Client: How can a nanobody grip a largely helical surface that mixes charged side chains with small hydrophobic patches? My target is the bacterial type IV pilus biogenesis protein PilW.

Target sequence: MNHFSLWMAGALLLTLAGCAQQGAVEKASPESRSDRQVNVQARIHTELGAGYFSRGQYAIALQELNIARAADPGYAPAYSVLGLVHAELREDRQAEESFRRAIDLSPNYSEAHNNYGLFLCQRGRAAESLARFEAALSNPLYATPETALANAGVCAMEKGDMAAAEVYFIRALKRAPRQPTALLGMAEFNYRKGHWLASRAQLRQLGEAAELGAQALWLGVRAERRLGDREAEASYGAQLRRRFPEAIQTQWLITGQYDQSGSLL

Starting nanobody: DVQLVESGGGVVQPGGSLRLSCVASGYTSSILAIGWYRQAPGKEREKVAHILSSGSTLYADSAKGRFTISRDESKNTVYLQMNSLRPEDTAAYYCRAMGWDLTASYWGQGTLVTVSS

In silico complex, binder last:
Amino acid sequence: MNHFSLWMAGALLLTLAGCAQQGAVEKASPESRSDRQVNVQARIHTELGAGYFSRGQYAIALQELNIARAADPGYAPAYSVLGLVHAELREDRQAEESFRRAIDLSPNYSEAHNNYGLFLCQRGRAAESLARFEAALSNPLYATPETALANAGVCAMEKGDMAAAEVYFIRALKRAPRQPTALLGMAEFNYRKGHWLASRAQLRQLGEAAELGAQALWLGVRAERRLGDREAEASYGAQLRRRFPEAIQTQWLITGQYDQSGSLL
Amino acid sequence: DVQLVESGGGVVQPGGSLRLSCVASGYTSSILAIGWYRQAPGKEREKVAHILSSGSTLYADSAKGRFTISRDESKNTVYLQMNSLRPEDTAAYYCRAMGWDLTASYWGQGTLVTVSS
């Protein structure tokens, strides 16, 4: 049983009994979910904010998160979700400030580290993103480390570190064999290595675990084109055009730009 | 590892009712929401209803007033009560769990609902 919360209130009142020397021995770091009493309004409105965010209703998500922060300015999850909302709205300064605030309030908050790492990766800051994913992984209480491992694999690959990417993907898939980001990442990894049969196999496994998005369908087109399977290539292309007519990958398909890889995150 | 198993689908006449169940295993306190999605033949998968960790619920417009999502924590089960069913409700229904990192999703294998005369 780990105990992180020490409070120095007695130190101020009783400089001899609860003094700064006891506070100086160890300063406990609060964790928002395990070590801190949670304001119910802050929790509820943060959950609503995250729910609206996942539905693409960003203005409503911001309203809920403002209510949450007003109810409890120290509730770290609100700032992690706020960072995601600002990132989607392309308000990068506010996104980064929000992620940093979440981490300052709760340094062991793995989901906030992962979300910040994802933001950094999406903005081309791969080395900083890897540091955030490793920080997420450093907490043994993190329930879904395969998420950070998969994201780290993608970002290592984007940085050109193919050896690190493979290790991250293998670690992610060892923990969660059907993790969608890791499957897609490993499929792209194998495609780039010229292992197109392996890429095909991983895409098929991904399709069994999750609905294929535009990026995965685009990899399917590229892999099957390399393998010479015109029927499979056309099937992926038809799905891409039908389901994602506005996606950049569909533009690449229509214009024959098969050298375009796209973004995995 | 979170696993989700759906059940309760079947064939029903218009105006009928069904209750879908999603039994979660490996559920942790890090799960933000569990929800129901559906995919009709030839259509994209769409959101139906979600229940948040706090118990708050969110519904798609197509589900409001007819469908109710609920949770029994003692059984690690989320339910979708579907009333006043219509032929356009015919679809494969999927349970989805979402974590606080908001990029991780866990899906069930689905259960078929057919509304036909």

Consultant: It must cover the hydrophobic patches while finding partners for the polar groups it buries. All structures and binding effects here are computed, not measured. Numbering runs sequentially along each chain, without an antibody scheme.

Client: What does the first trial, M98F+T103L+A104L in the binder's CDR3, do?

Consultant: Predicted binding is greatly reduced. F98 keeps methionine's contact with target S54, and the leucines press on target L118 and T147, which their predecessors only graze. The pose shifts, perhaps from added bulk, but no single change can be blamed.

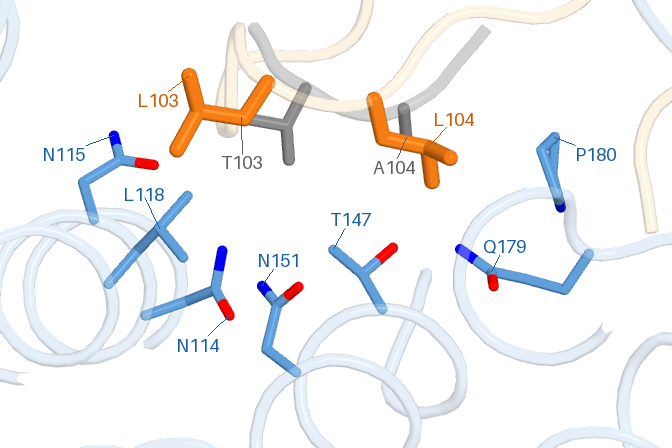
T103L+A104L near target L118 and T147, with old side chains gray, new ones orange and target residues blue. The close-ups each come from a single predicted structure, whose polar contacts are dashed; the description keeps to bonds found in a majority of the models.

Client: And S53R in CDR2, combined as S53R+T103L?

Consultant: This is predicted to be very damaging. Position 53 trades a backbone hydrogen bond to target E47 for a bond to target S29. L103 only brushes target L118, and binder W100 loses target V81 as the pose moves.

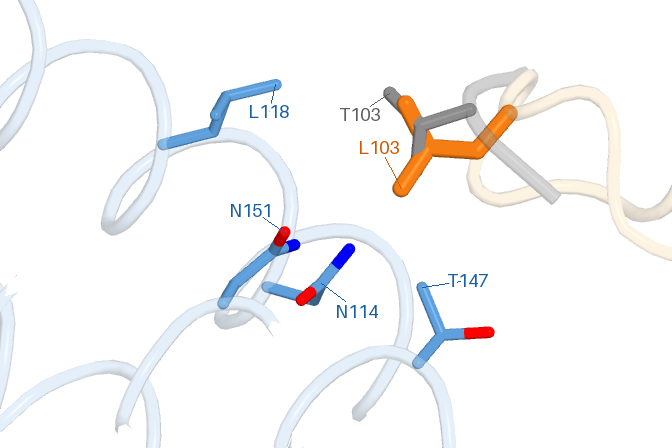
T103L beside target N114, L118, T147 and N151.

Client: What about A33G+T103S, in CDR1 and CDR3?

Consultant: Computed binding goes up, and this becomes the parent sequence. Position 33 has no steady target contact either way, and serine grazes the same residues as threonine. The pose adjusts, bringing binder S56 against target L48, but the contacts don't reveal which change helps.

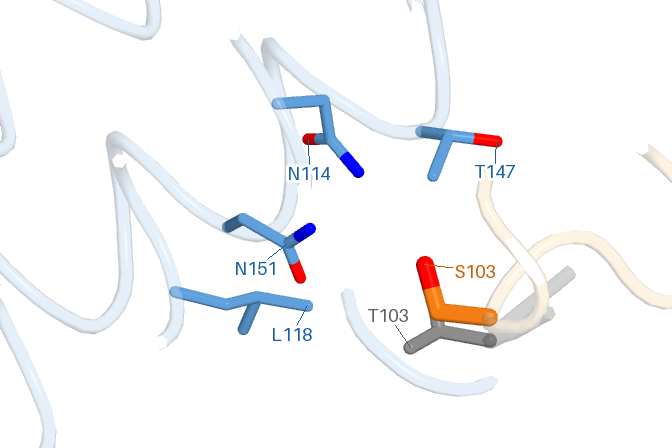
T103S beside target N114, L118, T147 and N151.

Client: How does S54E+M98N, in CDR2 and CDR3, fare?

Consultant: It is far inferior by the score, with no reliable placement of the binder. In the parent sequence, binder S54 bonds to target E47 through backbone and side chain, while M98 makes little contact. Glutamate might repel E47, though that is an inference from a paired change.

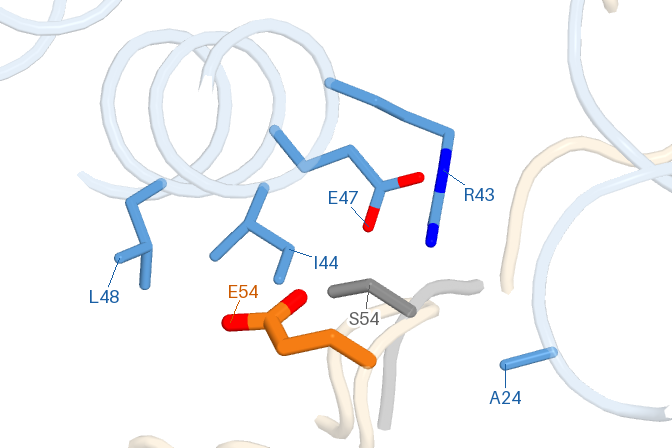
S54E overlaid on the earlier design's pose, near target R43, I44 and E47.

Client: And L52I alone, in CDR2?

Consultant: It is predicted to destabilize the complex severely. Isoleucine still lies against target E47 and L48, so the contacts explain little. The pose shifts, and branching nearer the backbone may fit this spot poorly.

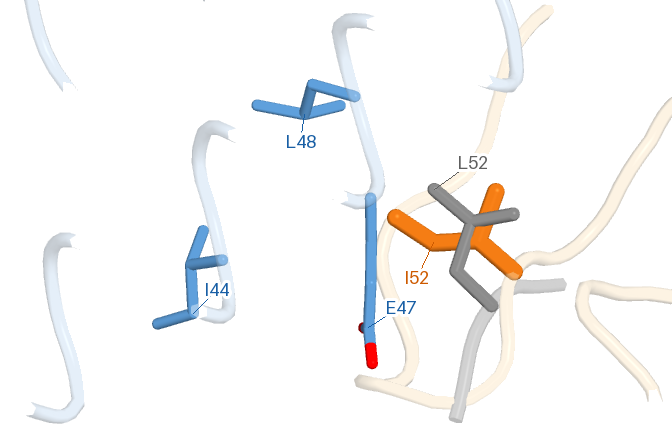
L52I beside target I44, E47 and L48.

Client: What happens with S56I+S103T, in CDR2 and CDR3?

Consultant: Predicted binding is reduced. I56 adds target I44 to serine's contact with L48, and T103 rests on target L118 instead of skimming it. Extra packing brings no benefit here, for no evident reason.

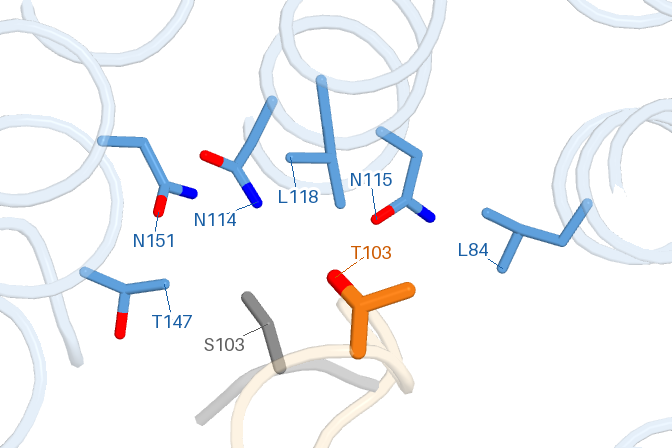
S103T near target L84, N114, L118 and N151.

Client: What about S29D in CDR1?

Consultant: It is predicted to be tolerated, without gain. Serine skims target K27 and A28, whereas aspartate forms a salt bridge with target R33. At an exposed edge, such a pair may only repay the cost of displacing water.

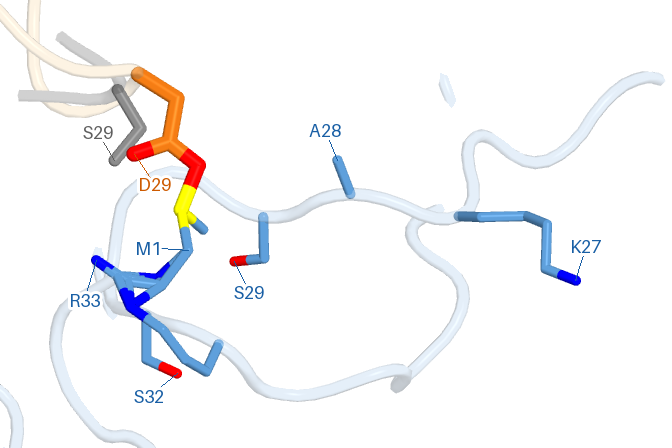
S29D near target K27, A28 and R33.

Client: And the neutral amide, S29N?

Consultant: Predicted binding is essentially unchanged. Asparagine only brushes target A28, S29 and R33, and binder T28 loses target A143. Position 29 seems to contribute little.

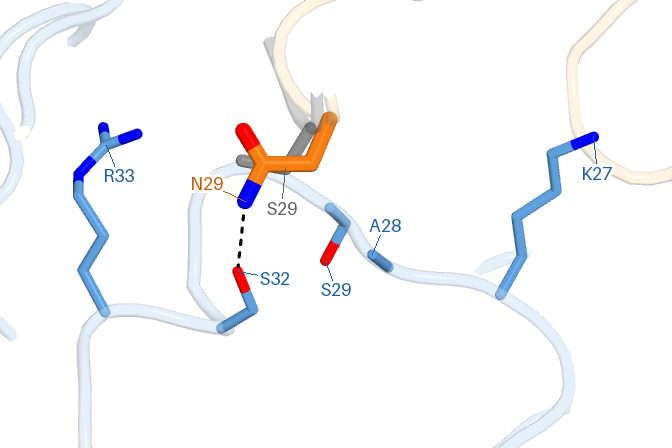
S29N near target A28, S29 and R33.

Client: What of its neighbor, T28I?

Consultant: The variant is about level by the score. Threonine sits against target A143, while isoleucine, in a shifted pose, grazes target W7 and K27. That A143 contact appears dispensable.

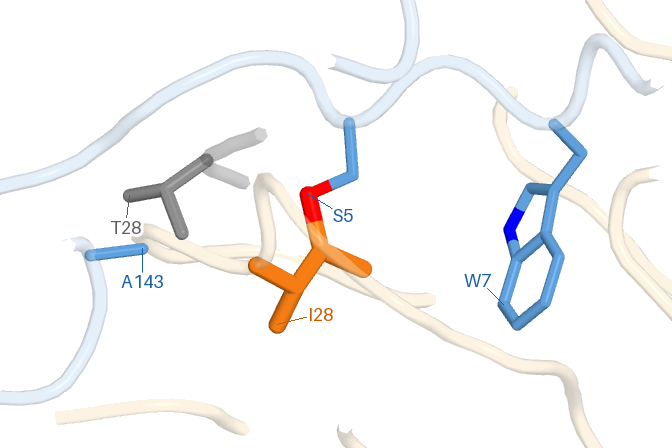
T28I with target S5, W7 and A143.

Client: How does M98F do on its own?

Consultant: It is predicted to be advantageous and joins the parent sequence. Methionine hardly reaches target S54, but phenylalanine lies against both G51 and S54. Small helix residues plausibly leave room for a flat ring. Contacts elsewhere also rearrange, with binder D1 gaining target R178 and binder Q39 losing E211.

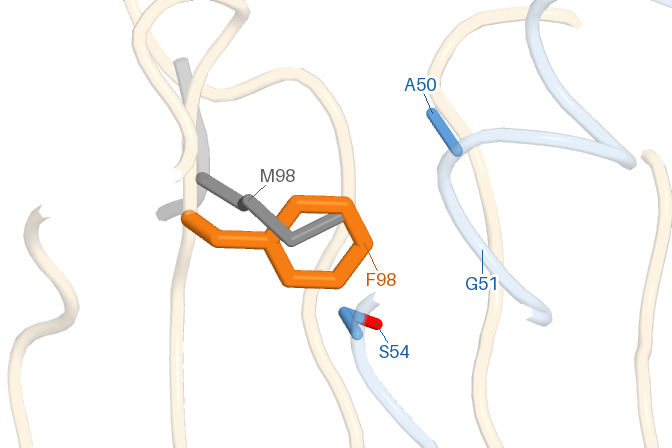
M98F beside target A50, G51 and S54.

Client: And S53R by itself?

Consultant: Computed binding holds about steady. Arginine replaces a hydrogen bond to target E47 with salt bridges to E31 and E47. Binder L52 loses E47 and binder D1 loses R178, which may offset the gain.

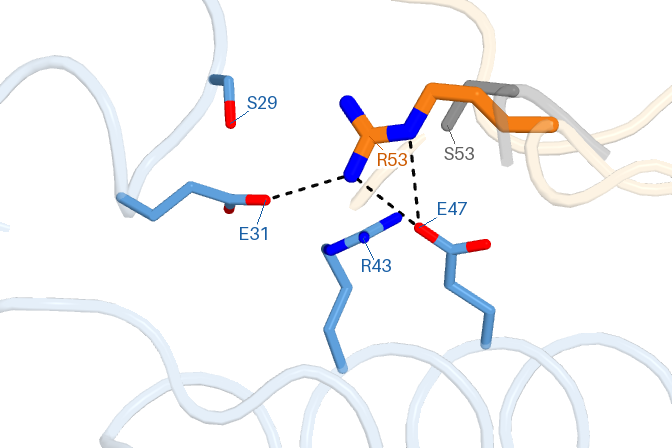
S53R near target E31, R43 and E47.

Client: What about S103T alone?

Consultant: This is predicted to be tolerated, and the parent sequence keeps serine. Both residues touch target L118, but threonine lacks the hydrogen bond serine now makes to target N151. That bond therefore looks optional.

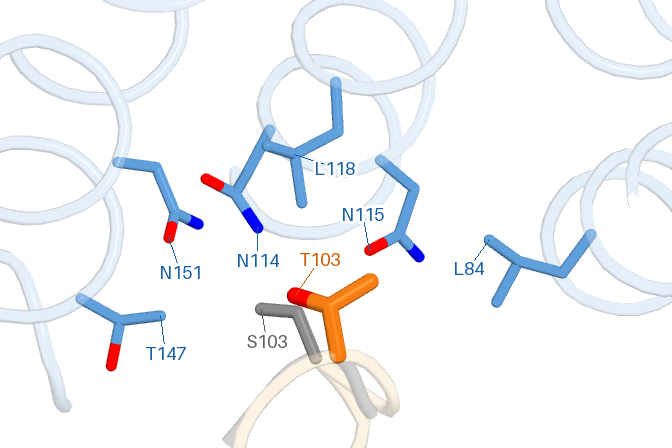
S103T beside target L118, T147 and N151.

Client: What does R96S+S103D do in CDR3?

Consultant: Computed binding goes down sharply, and no trustworthy pose emerges. The pair removes an arginine that bonds to the backbone of target S54 and introduces a charge where serine meets target L118 and N151. Either could be costly.

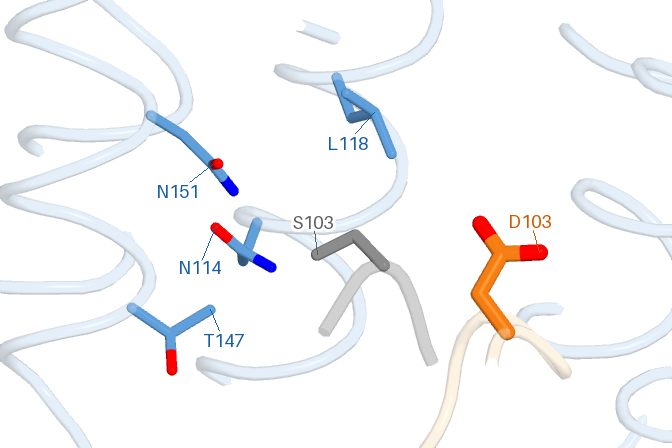
S103D overlaid on the earlier design's pose, near target N114, L118 and N151.

Client: And Y27R+H50E, in CDR1 and CDR2?

Consultant: Predicted binding is about unchanged, so neither is kept. Tyrosine only skims target E146 and R175, whereas R27 bonds to the backbone of target A143 in a shifted pose. E50 loses histidine's hydrogen bond and packing with target R55, despite its complementary charge. The effects may cancel.

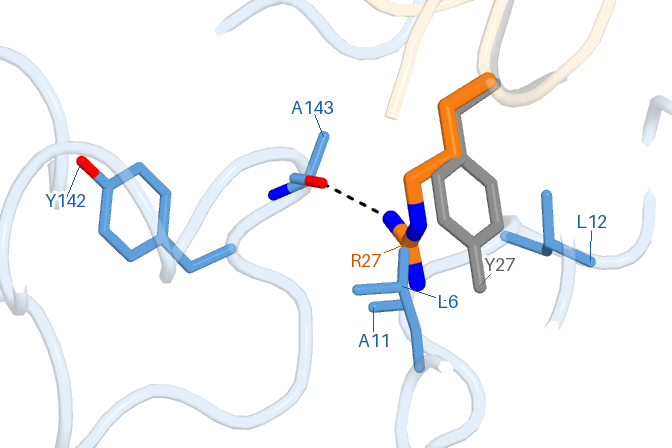
Y27R near target Y142 and A143, with the old binder overlaid on the new pose.

Client: How about S54Y+D101Q, in CDR2 and CDR3?

Consultant: The pair is predicted to be highly damaging, and its placement is uncertain. It replaces two well-connected residues: binder S54 bonds to target E47, and binder D101 bonds to target Y142 and T144. Longer side chains may disrupt either network.

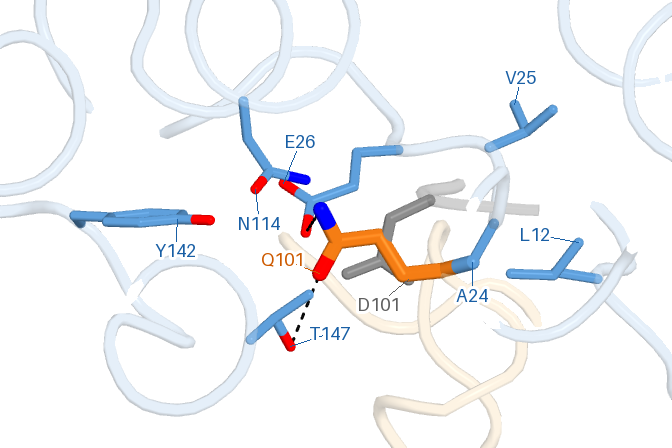
D101Q near target N114, Y142 and T147.

Client: What about Y27R+I34V+A104Q, across CDR1 and CDR3?

Consultant: Predicted binding is improved, and all three enter the parent sequence. R27 bonds to the backbone of target A143 and forms a salt bridge with E146, which tyrosine only grazes. Q104 hydrogen-bonds to target Q179 and T181, where alanine offers no polar side chain. Position 34 has no steady target contact before or after. The new polar links are a plausible cause, but none is isolated.

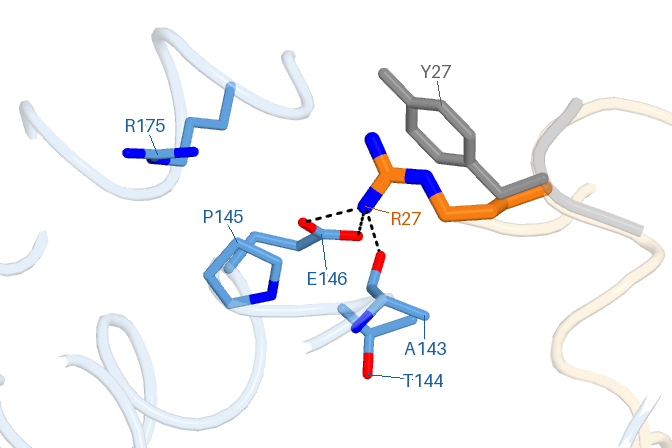
Y27R beside target A143, E146 and R175.

Client: Which design is best overall?

Consultant: That one, carrying Y27R+A33G+I34V+M98F+T103S+A104Q. It is far superior to the start by the score, and its interface is predicted with confidence.

Final nanobody: DVQLVESGGGVVQPGGSLRLSCVASGRTSSILGVGWYRQAPGKEREKVAHILSSGSTLYADSAKGRFTISRDESKNTVYLQMNSLRPEDTAAYYCRAFGWDLSQSYWGQGTLVTVSS

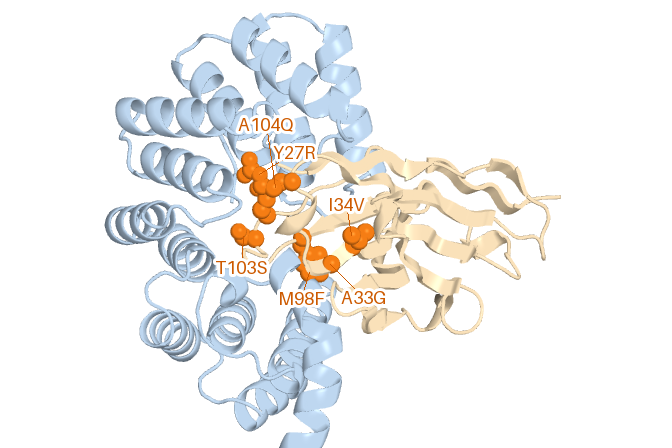
The whole final complex, with the target pale blue, the binder pale orange and side chains that differ from the start as orange spheres.

Client: So what does this target want from a binder?

Consultant: The predictions favor a hydrophobic CDR3 center surrounded by polar partners. Binder W100 lies among target T46, E47, P77, V81 and E111, and L102 covers A50, F53, V81 and L84, though neither is varied here. Phenylalanine at 98, against target S54, is the one improvement traced to a single change.

In CDR2, they favor leucine at 52 against target E47 and L48, and a small hydrogen-bonding serine at 54. Binder R96 and D101 also appear worth keeping, although they, like S54, are replaced only in paired changes. Position 103 seems to suit serine or threonine. Long polar side chains at 27 and 104 reach target E146 and Q179, respectively, while 28, 29 and 53 accept the alternatives tried singly.

The predictions argue against isoleucine at 52 and, less certainly, glutamate or tyrosine at 54 and leucine or aspartate at 103. An added salt bridge or hydrophobic contact does not by itself ensure better predicted binding.